# Fitting an antibody to a charged face of far upstream element-binding protein 1

A surface that mixes charges, hydrophobic side chains and exposed backbone asks several things of a binder at once. Charged and polar groups need partners to replace the water they lose, while nonpolar patches need a close fit. This site on far upstream element-binding protein 1 posed that problem across helices, strands and a glycine-rich loop.

The target sequence: SMNAVQEIMIPASKAGLVIGKGGETIKQLQERAGVKMVMIQDGPQNTGADKPLRITGDPYKVQQAKEMVLELIRDQG

The starting antibody Fv: VH: EVQLVESGGGLVQPGGSLRLSCAASGFTLSDYYMTWVRQAPGKGLEWVSVIGVGGSTNYADSVKGRFTISRHNSKNTLFLQMNSLRAEDTAVYYCAREDVIDNEEVWGQGTTVTVSS VL: DIQMTQSPSSLSASVGDRVTITCRASQSGILDVNWYQQKPGKAPKLLIFAFDVLQTGAPSRFSGSGSGTDFTLTISSLQPEDFATYYCQQDDSDSRQTFGQGTKLEIK

Predicted starting complex, target first:
Amino acid sequence: SMNAVQEIMIPASKAGLVIGKGGETIKQLQERAGVKMVMIQDGPQNTGADKPLRITGDPYKVQQAKEMVLELIRDQG
Amino acid sequence: EVQLVESGGGLVQPGGSLRLSCAASGFTLSDYYMTWVRQAPGKGLEWVSVIGVGGSTNYADSVKGRFTISRHNSKNTLFLQMNSLRAEDTAVYYCAREDVIDNEEVWGQGTTVTVSS
Amino acid sequence: DIQMTQSPSSLSASVGDRVTITCRASQSGILDVNWYQQKPGKAPKLLIFAFDVLQTGAPSRFSGSGSGTDFTLTISSLQPEDFATYYCQQDDSDSRQTFGQGTKLEIK
């Protein structure tokens, strides 16, 4: 019953891939996995810094969501 | 400049219909999740509906079956068709754009709907 | 739908006070809590997202906290411009949202 919170550091060059057009990709990922995903911005866009992706939900679903994101950025690379 | 302007509010009798419009400028509306949120006089905020980039929609239980969110991409305009209106639908209606890139939301200034006999 | 219950419904406080507003969810498993500020006649403005992340441009005196069913917005040193109504809001995995009923903060 306790939620887990995990953060994955996403390379700036891959952030657009994870977010998708208008947020469509990240919204679909969170809906499919049953979690909430939020890309943490540090204000200035295009800084080149890695961005934390925070994933919140049931521990098992968070682990699954993490794997989905890591596969997405690896396969596009 | 990114801007949202609502229109189409007014006085309507119970059981009537209205269509609200939300004109977007400075961005392409169909590229974003768009929402309607309402606020009854002296009351709090109530989420009404959302439309996603792919056209998926969702609705609050209080309006499901009576309201329809839609958009017209060439007009860059979001709509809320409201049917079978009730006194409790009286509110200021806001449209809002969600931005997942920097979490910055854009809100209109609202349009007022009054449902009264 | 999940209900979000805020307390108090209203409060008066002095400039410089530490102010705490709470929000309780009707069920566990809350995936996201956001906090909004609304001034009279204006659209709401996002202050805190993802439970505790300060929105760009929001004053650092605002902070969010909480877990489970109990969530808190804190203003560490109240300023005259903080006179407003505050809303918590939960957002779930399918983009459904629920707002709390609001807390009106008056400056004494």
């Amino acid at each position: 019953s306790m939620n887990a919170v995990q953060e994955i550091m996403i390379p700036a060059s891959k952030a657009g891939l994870v977010i998708g057009k208008g947020g469509e990709t990240i919204k679909q990922l969170q809906e499919r996995a049953g979690v909430k995903m939020v890309m943490i911005q540090d204000g200035p866009q295009n800084t080149g810094a890695d961005k934390p992706l925070r994933i919140t939900g049931d521990p098992y679903k968070v682990q699954q969501a993490k794997e989905m994101v890591l596969e997405l950025i690896r396969d596009q690379g | 400049e990114v801007q949202l302007v609502e229109s189409g509010g007014g006085l309507v009798q119970p059981g009537g219909s209205l269509r609200l419009s939300c004109a977007a400028s400075g961005f392409t509306l169909s590229d974003y999740y768009m929402t309607w949120v309402r606020q009854a006089p002296g009351k709090g905020l109530e989420w009404v509906s959302v439309i996603g980039v792919g056209g998926s929609t969702n609705y609050a239980d209080s309006v499901k079956g009576r309201f329809t969110i839609s958009r017209h991409n060439s007009k860059n305009t979001l709509f809320l068709q409201m049917n079978s209106l009730r006194a409790e639908d009286t509110a200021v209606y806001y449209c809002a754009r969600e931005d997942v890139i920097d979490n910055e939301e854009v809100w209109g200034q609202g349009t007022t709907v009054t449902v009264s006999s | 739908d999940i209900q979000m219950t805020q307390s108090p419904s209203s409060l008066s406080a002095s400039v410089g006070d530490r102010v705490t507003i709470t929000c309780r969810a009707s069920q566990s498993g809350i995936l996201d809590v956001n906090w909004y500020q609304q001034k009279p006649g204006k659209a709401p403005k996002l202050l805190i997202f993802a439970f505790d992340v300060l929105q760009t441009g929001a004053p650092s005196r605002f902070s969010g906290s909480g877990s489970g069913t109990d969530f808190t917005l804190t203003i560490s040193s109240l300023q005259p411009e903080d006179f407003a109504t505050y809303y918590c809001q939960q957002d779930d995995s399918d983009s459904r949202q629920t707002f709390g009923q609001g807390t009106k903060l008056e400056i004494k």

Numbering runs sequentially along each chain, without an antibody numbering scheme. All structures and outcomes here came from computer prediction, and none was measured in a lab. Each mutant was built on and compared with the working design, the best one so far.

## Heavy-chain I101V / light-chain T56Y

Heavy-chain I101, in CDR-H3, lay against target I19 and made a backbone hydrogen bond to Q41. Light-chain T56, in CDR-L2, only grazed target G43. Computed binding went up, and this mutant became the working design.

The valine kept the hydrogen bond but let go of I19, while the tyrosine covered target G43 and P44. Aromatic rings sit well against glycine and proline, which may explain the gain, though neither mutation was tested alone.

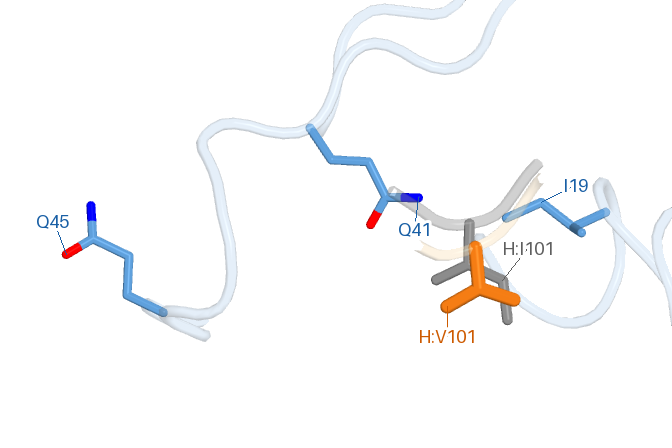
Heavy-chain I101V near target I19, Q41 and Q45, with the old side chain gray, the new one orange and target residues blue. These views use one predicted model apiece and draw its polar contacts as dashes; a bond that most other predictions lack is treated as absent in the text.

## Heavy-chain V53F / light-chain S95Y

Heavy-chain V53, in CDR-H2, rested on target G22 and E24, with a backbone hydrogen bond to E24. Light-chain S95, in CDR-L3, brushed target K27 and Q30. The pair was predicted to diminish binding and was dropped.

The tyrosine gained contact with target K27, Q30 and E31, but the phenylalanine shifted from G22 to G23 and lost the hydrogen bond. The ring may have been too bulky for that tight loop.

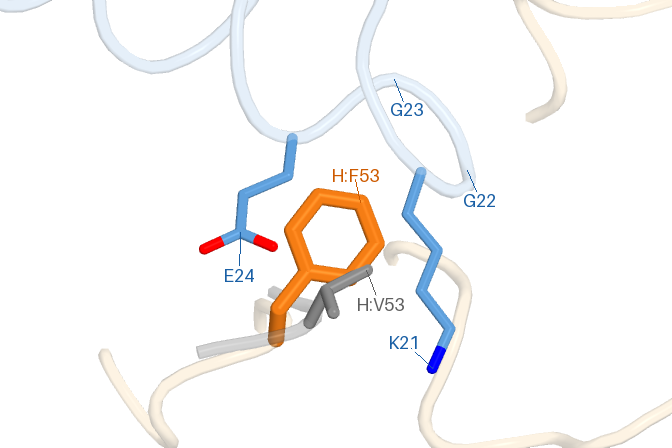
Heavy-chain V53F beside target K21, G22, G23 and E24.

## Heavy-chain Y33E / light-chain D52V

Heavy-chain Y33, in CDR-H1, touched target E24 and K27 and hydrogen-bonded to E24. Light-chain D52, in CDR-L2, formed a salt bridge with target R54. These mutations were predicted to be highly deleterious and were discarded.

The complex could not be modelled with confidence, leaving the new contacts unknown. Removing a ring and a salt bridge together plausibly cost two anchors.

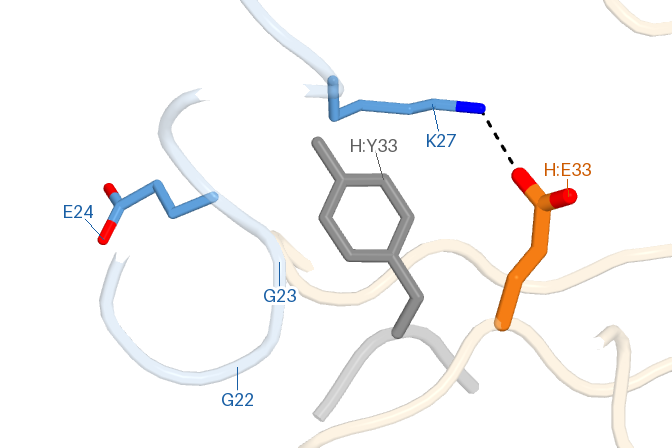
Heavy-chain Y33E with target G22, G23, E24 and K27.

## Light-chain L31V/D52N

Light-chain L31, in CDR-L1, leaned on target V35, and light-chain D52 paired with target R54. Computed binding fell sharply, so the working design stood.

The valine touched target K36 instead, and the asparagine offered R54 only a neutral hydrogen bond. Heavy-chain V101 also lost its bond to target Q41. With both D52 replacements faring badly, the arginine appeared to prefer a charged partner.

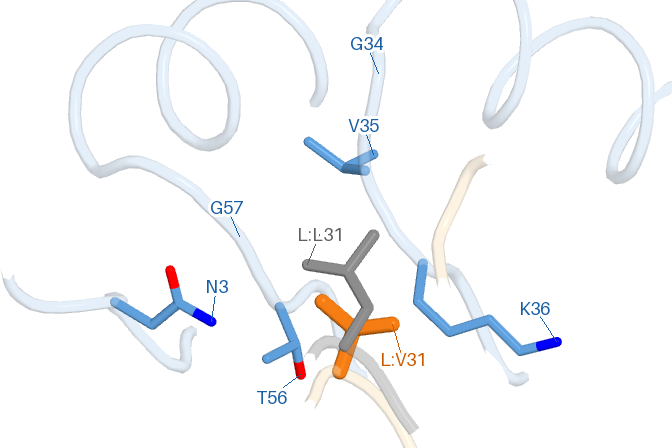
Light-chain L31V among target N3, V35, K36 and T56.

## Heavy-chain Y33K / light-chain D92S/S93A

Heavy-chain Y33 engaged target E24 and K27. In CDR-L3, light-chain D92 skimmed target Q30 and K36, and light-chain S93 met target G34 and V35. The combination was computed to be very unfavorable and was set aside.

The new lysine hardly reached target K27, neither light-chain replacement held a contact, and heavy-chain E98 lost its salt bridge to K27. The tyrosine may have helped hold that target lysine in place.

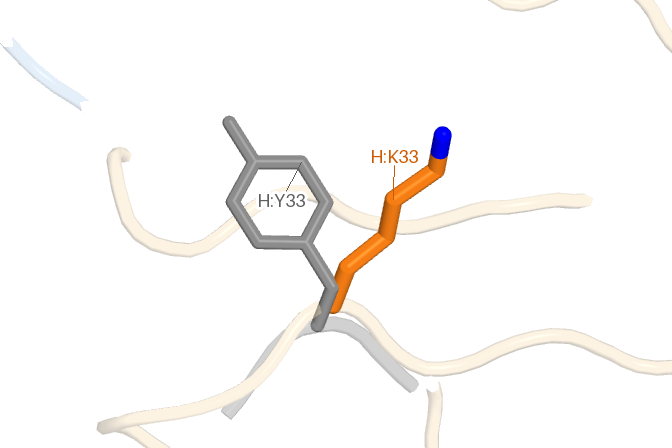
Heavy-chain Y33K, with the old binder laid onto the new pose and no target residue close enough to draw.

## Heavy-chain Y32N / light-chain A50V

Heavy-chain Y32 lightly touched target G22. Light-chain A50 sat on target V38 and hydrogen-bonded to R54 through its backbone. The mutations were predicted to be neutral and were not kept.

The asparagine stayed at the margin, while the valine preserved both interactions and added packing against R54. CDR-H3 picked up contacts too, without any evident benefit.

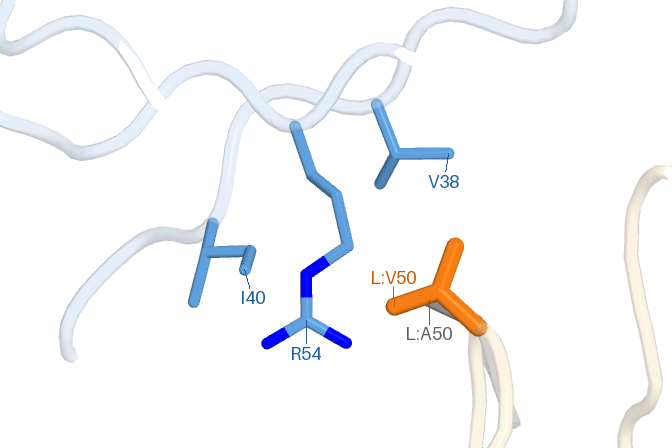
Light-chain A50V facing target V38, I40 and R54.

## Heavy-chain D102F / light-chain I30L/D32E

Heavy-chain D102 just reached target Q41. Light-chain I30 made a backbone hydrogen bond to target N3, and light-chain D32 a salt bridge to target K36. This set was predicted to be very harmful and was rejected.

Both light-chain interactions survived, and the phenylalanine spread over target Q41, G43 and P44. Only light-chain S93's contact with target V35 disappeared, so the contacts did not explain a decline this large.

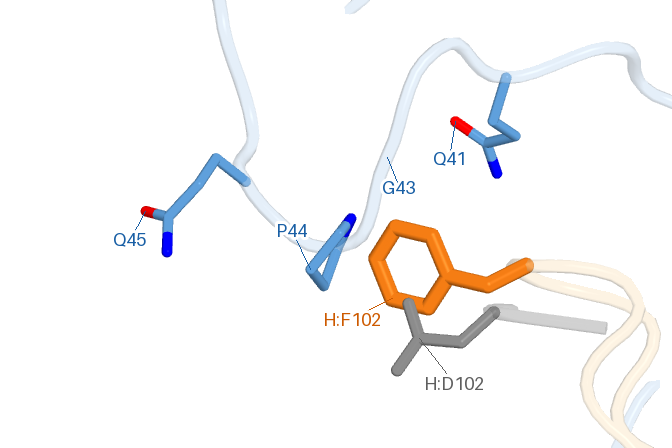
Heavy-chain D102F near target Q41, G43, P44 and Q45.

## Heavy-chain Y33L / light-chain F51I

Heavy-chain Y33 spanned target E24 and K27, while light-chain F51 lay on target T56. Computed binding went down steeply, and neither mutation was retained.

No reliable binding arrangement emerged. Both replacements were hydrophobic, which suggested that at least one position needed something more specific, such as a flat ring.

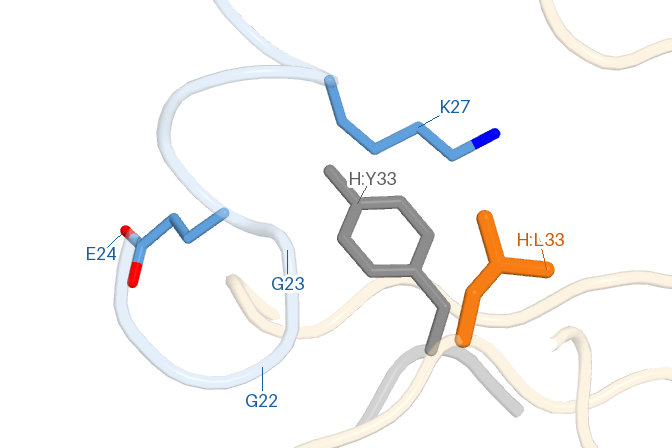
Heavy-chain Y33L beside target G22, G23, E24 and K27.

## Heavy-chain D31V / light-chain F51Y

Heavy-chain D31 formed a salt bridge with target K21, and light-chain F51 contacted target T56. The changes were predicted to diminish binding greatly and were abandoned.

Both new residues still touched their partners, but valine could not balance K21's charge. Light-chain D32 also lost its bridge to target K36. The missing charge pairs were a likely cause, although the added hydroxyl could not be ruled out.

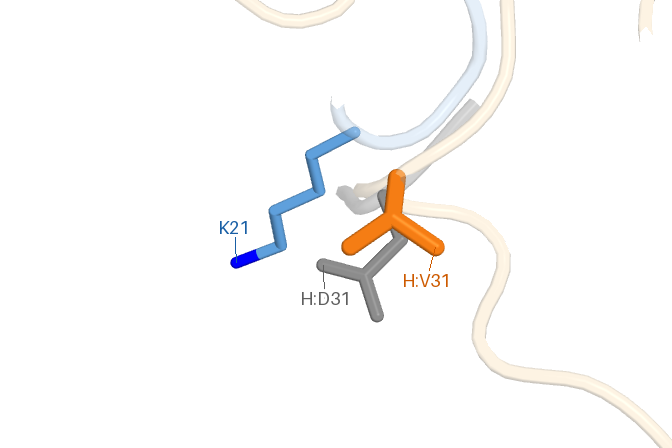
Heavy-chain D31V next to target K21.

## Heavy-chain E105L / light-chain S93W

Heavy-chain E105, in CDR-H3, had no lasting target contact, whereas light-chain S93 touched target G34 and V35. The pair was predicted to be beneficial and entered the working design.

The tryptophan kept those contacts, extended onto target E31 and made a backbone hydrogen bond to Q30. Light-chain S95 gained a hydrogen bond to target K27, though heavy-chain V101 lost its bond to Q41. Broader coverage of the helix end probably helped, but the leucine, still out of contact, could have contributed indirectly.

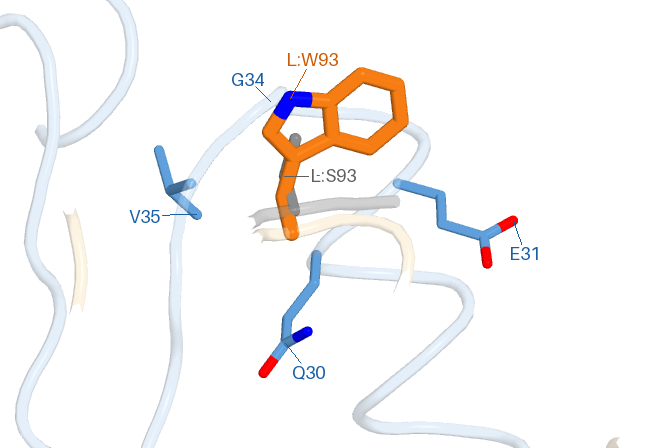
Light-chain S93W with target Q30, E31, G34 and V35.

## Light-chain L31F/D32I/D94E

Light-chain L31 covered target V35 and K36, light-chain D32 bridged to K36, and light-chain D94 grazed target E31. Computed binding hardly moved, and the working design stayed as it was.

The phenylalanine and glutamate made only glancing contact. The isoleucine traded the salt bridge for packing on target K36 and V38, and light-chain I30 settled onto V35 and K36. Nonpolar contact may have offset the lost charge pair.

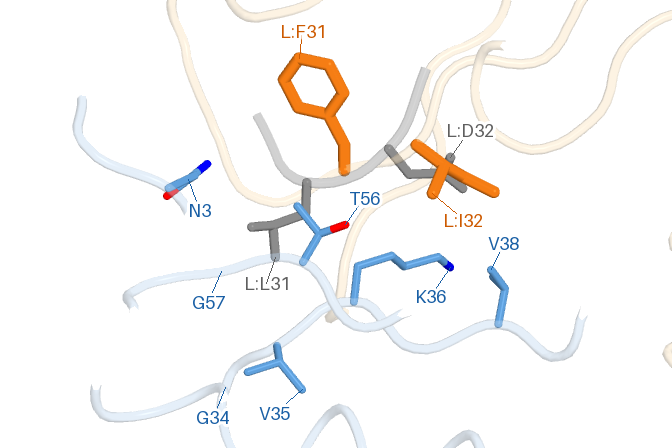
Light-chain L31F/D32I around target V35, K36, V38 and T56.

## Heavy-chain Y33N / light-chain L31D

Heavy-chain Y33 hydrogen-bonded to target E24 and lay along K27, while light-chain L31 rested on target V35 and K36. This mutant was computed to be strongly unfavorable and was not pursued.

The asparagine kept K27 but lost the E24 bond, and the aspartate left V35 while bonding to target N3. Heavy-chain D31's bridge to target K21 also broke. Acidic, basic, aliphatic and polar substitutes for Y33 had all fared badly, pointing to the tyrosine's importance, although each came with other mutations.

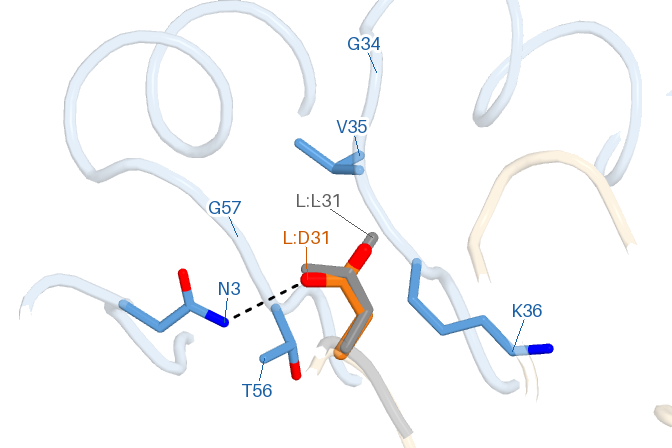
Light-chain L31D near target N3, V35, K36 and T56.

## Heavy-chain Y32F/N103K

Heavy-chain Y32 brushed target G22, and heavy-chain N103 hydrogen-bonded to the backbone of target M39. The swaps were predicted to be harmless but no improvement, so they were left behind.

The phenylalanine had no consistent contact, and the lysine only skimmed target V38 and M39. Neither original side chain seemed essential.

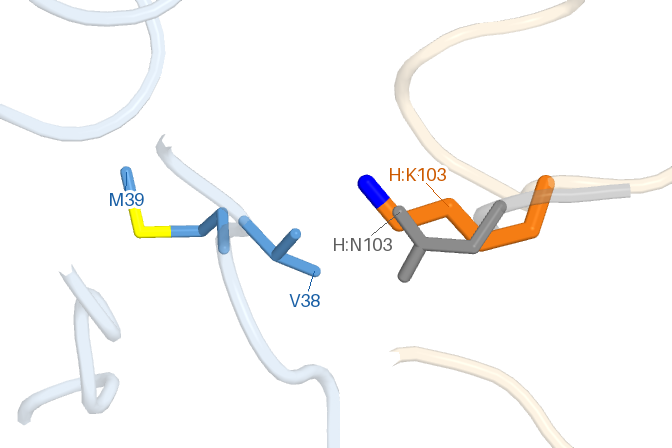
Heavy-chain N103K alongside target V38 and M39.

## Heavy-chain G54A/E98Y

Heavy-chain G54, in CDR-H2, sat at the fringe of target E24. Heavy-chain E98, in CDR-H3, formed a salt bridge with target K27. Computed binding dropped substantially, and the mutant was discarded.

The alanine remained peripheral, while the tyrosine found no stable partner. Losing K27's countercharge was the most plausible explanation.

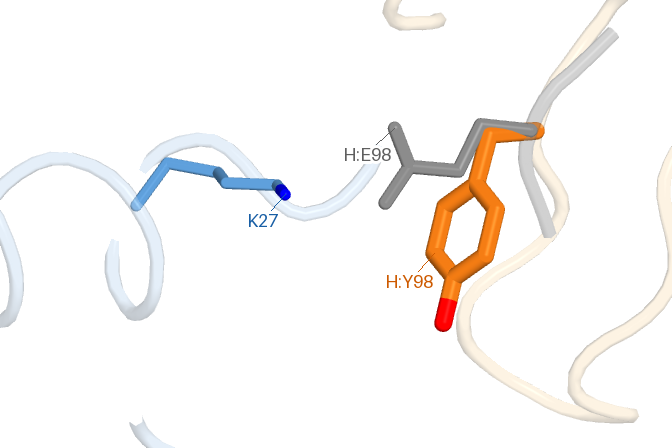
Heavy-chain E98Y and target K27.

## Heavy-chain G54D/D99N/D102N

Heavy-chain G54 lightly contacted target E24, and neither heavy-chain D99 nor D102 held on to the target. Together the mutations were predicted to boost binding, and all were carried forward.

The new D54 and N99 stayed out of contact, but N102 paired backbone to backbone with target M39 and hydrogen-bonded to the backbone of Q41. Heavy-chain V101 gained contact with target M39, and light-chain Y56 with target D42. Unlike aspartate, asparagine can donate a side-chain hydrogen bond, and a less acidic CDR-H3 may have approached D42 more easily. The individual contributions remained unresolved.

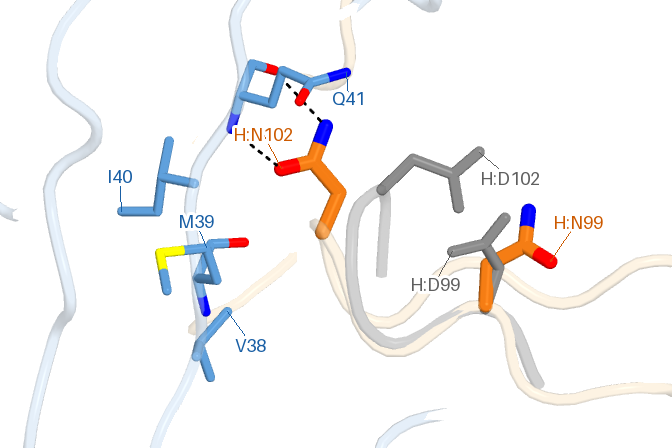
Heavy-chain D99N/D102N with target V38, M39, I40 and Q41, the old binder laid onto the new pose.

## Heavy-chain V101T / light-chain Y56T

Heavy-chain V101 nestled against target M39 and Q41, and light-chain Y56 covered target D42, G43 and P44. The pair was predicted to be severely deleterious and was not adopted.

Heavy-chain T101 moved to target I19, light-chain T56 lost touch, and heavy-chain N102's hydrogen bonds vanished. The valine and tyrosine may have jointly steadied the grip on this strand and loop.

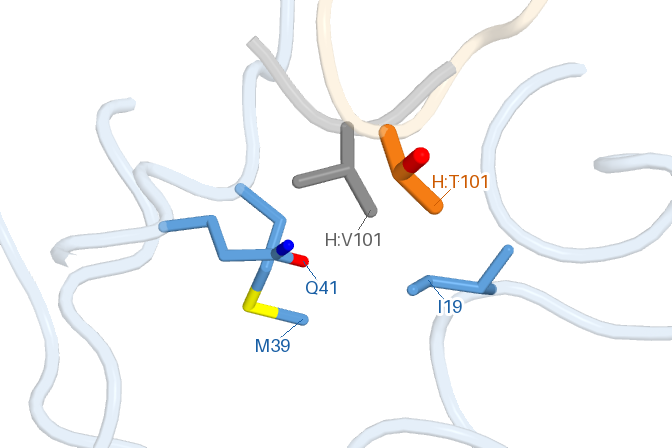
Heavy-chain V101T near target I19, M39 and Q41.

## Light-chain L31Y/F49G

Light-chain L31 touched target V35, K36 and T56. Light-chain F49, a framework residue, lay across target V38 and I40. Computed binding went down heavily, leaving the working design unchanged.

The tyrosine kept the leucine's contacts and added target G57, but glycine touched nothing, and CDR-H3 contacts shifted. Taking the ring off that hydrophobic patch probably did most of the damage.

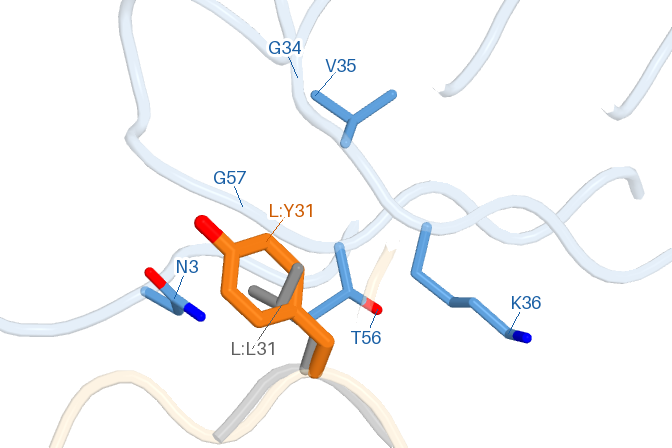
Light-chain L31Y among target V35, K36, T56 and G57.

## The resulting design

The best design combined heavy-chain G54D/D99N/I101V/D102N/E105L with light-chain T56Y/S93W. It was predicted to bind far better than the starting antibody, with a confidently modelled interface.

Its sequence: VH: EVQLVESGGGLVQPGGSLRLSCAASGFTLSDYYMTWVRQAPGKGLEWVSVIGVDGSTNYADSVKGRFTISRHNSKNTLFLQMNSLRAEDTAVYYCARENVVNNELVWGQGTTVTVSS VL: DIQMTQSPSSLSASVGDRVTITCRASQSGILDVNWYQQKPGKAPKLLIFAFDVLQYGAPSRFSGSGSGTDFTLTISSLQPEDFATYYCQQDDWDSRQTFGQGTKLEIK

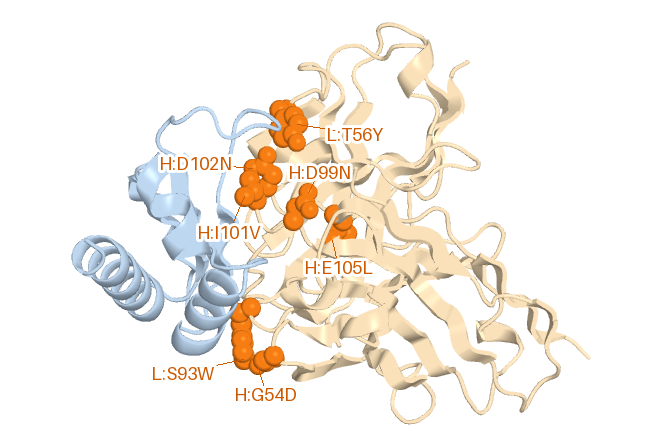
The final complex, with the target pale blue, the binder pale orange and side chains that differ from the start shown as orange spheres.

## What this target wants from a binder

The predictions favored acidic partners for the target's basic residues: heavy-chain D31 for K21, heavy-chain E98 for K27 and light-chain D52 for R54. Light-chain D32 and D91 paired with target K36, although D32 could be replaced in one combination that added nonpolar packing.

They also favored well-placed rings: heavy-chain Y33 on target K27, light-chain F49 on V38 and I40, light-chain F51 on T56, light-chain Y56 on the D42–P44 loop, and light-chain W93 around E31, G34 and V35. Along target M39 and Q41, the preferred pairing was a compact hydrophobic side chain at heavy-chain 101 and a neutral hydrogen-bonding one at 102.

The predictions argued against replacing heavy-chain Y33, stripping away light-chain F49, uncoupling the K21, K27 or R54 salt bridges, and, more tentatively, adding bulk at heavy-chain 53. Extra contact alone did not ensure better computed binding. Because mutations always came in groups, these preferences remain inferences.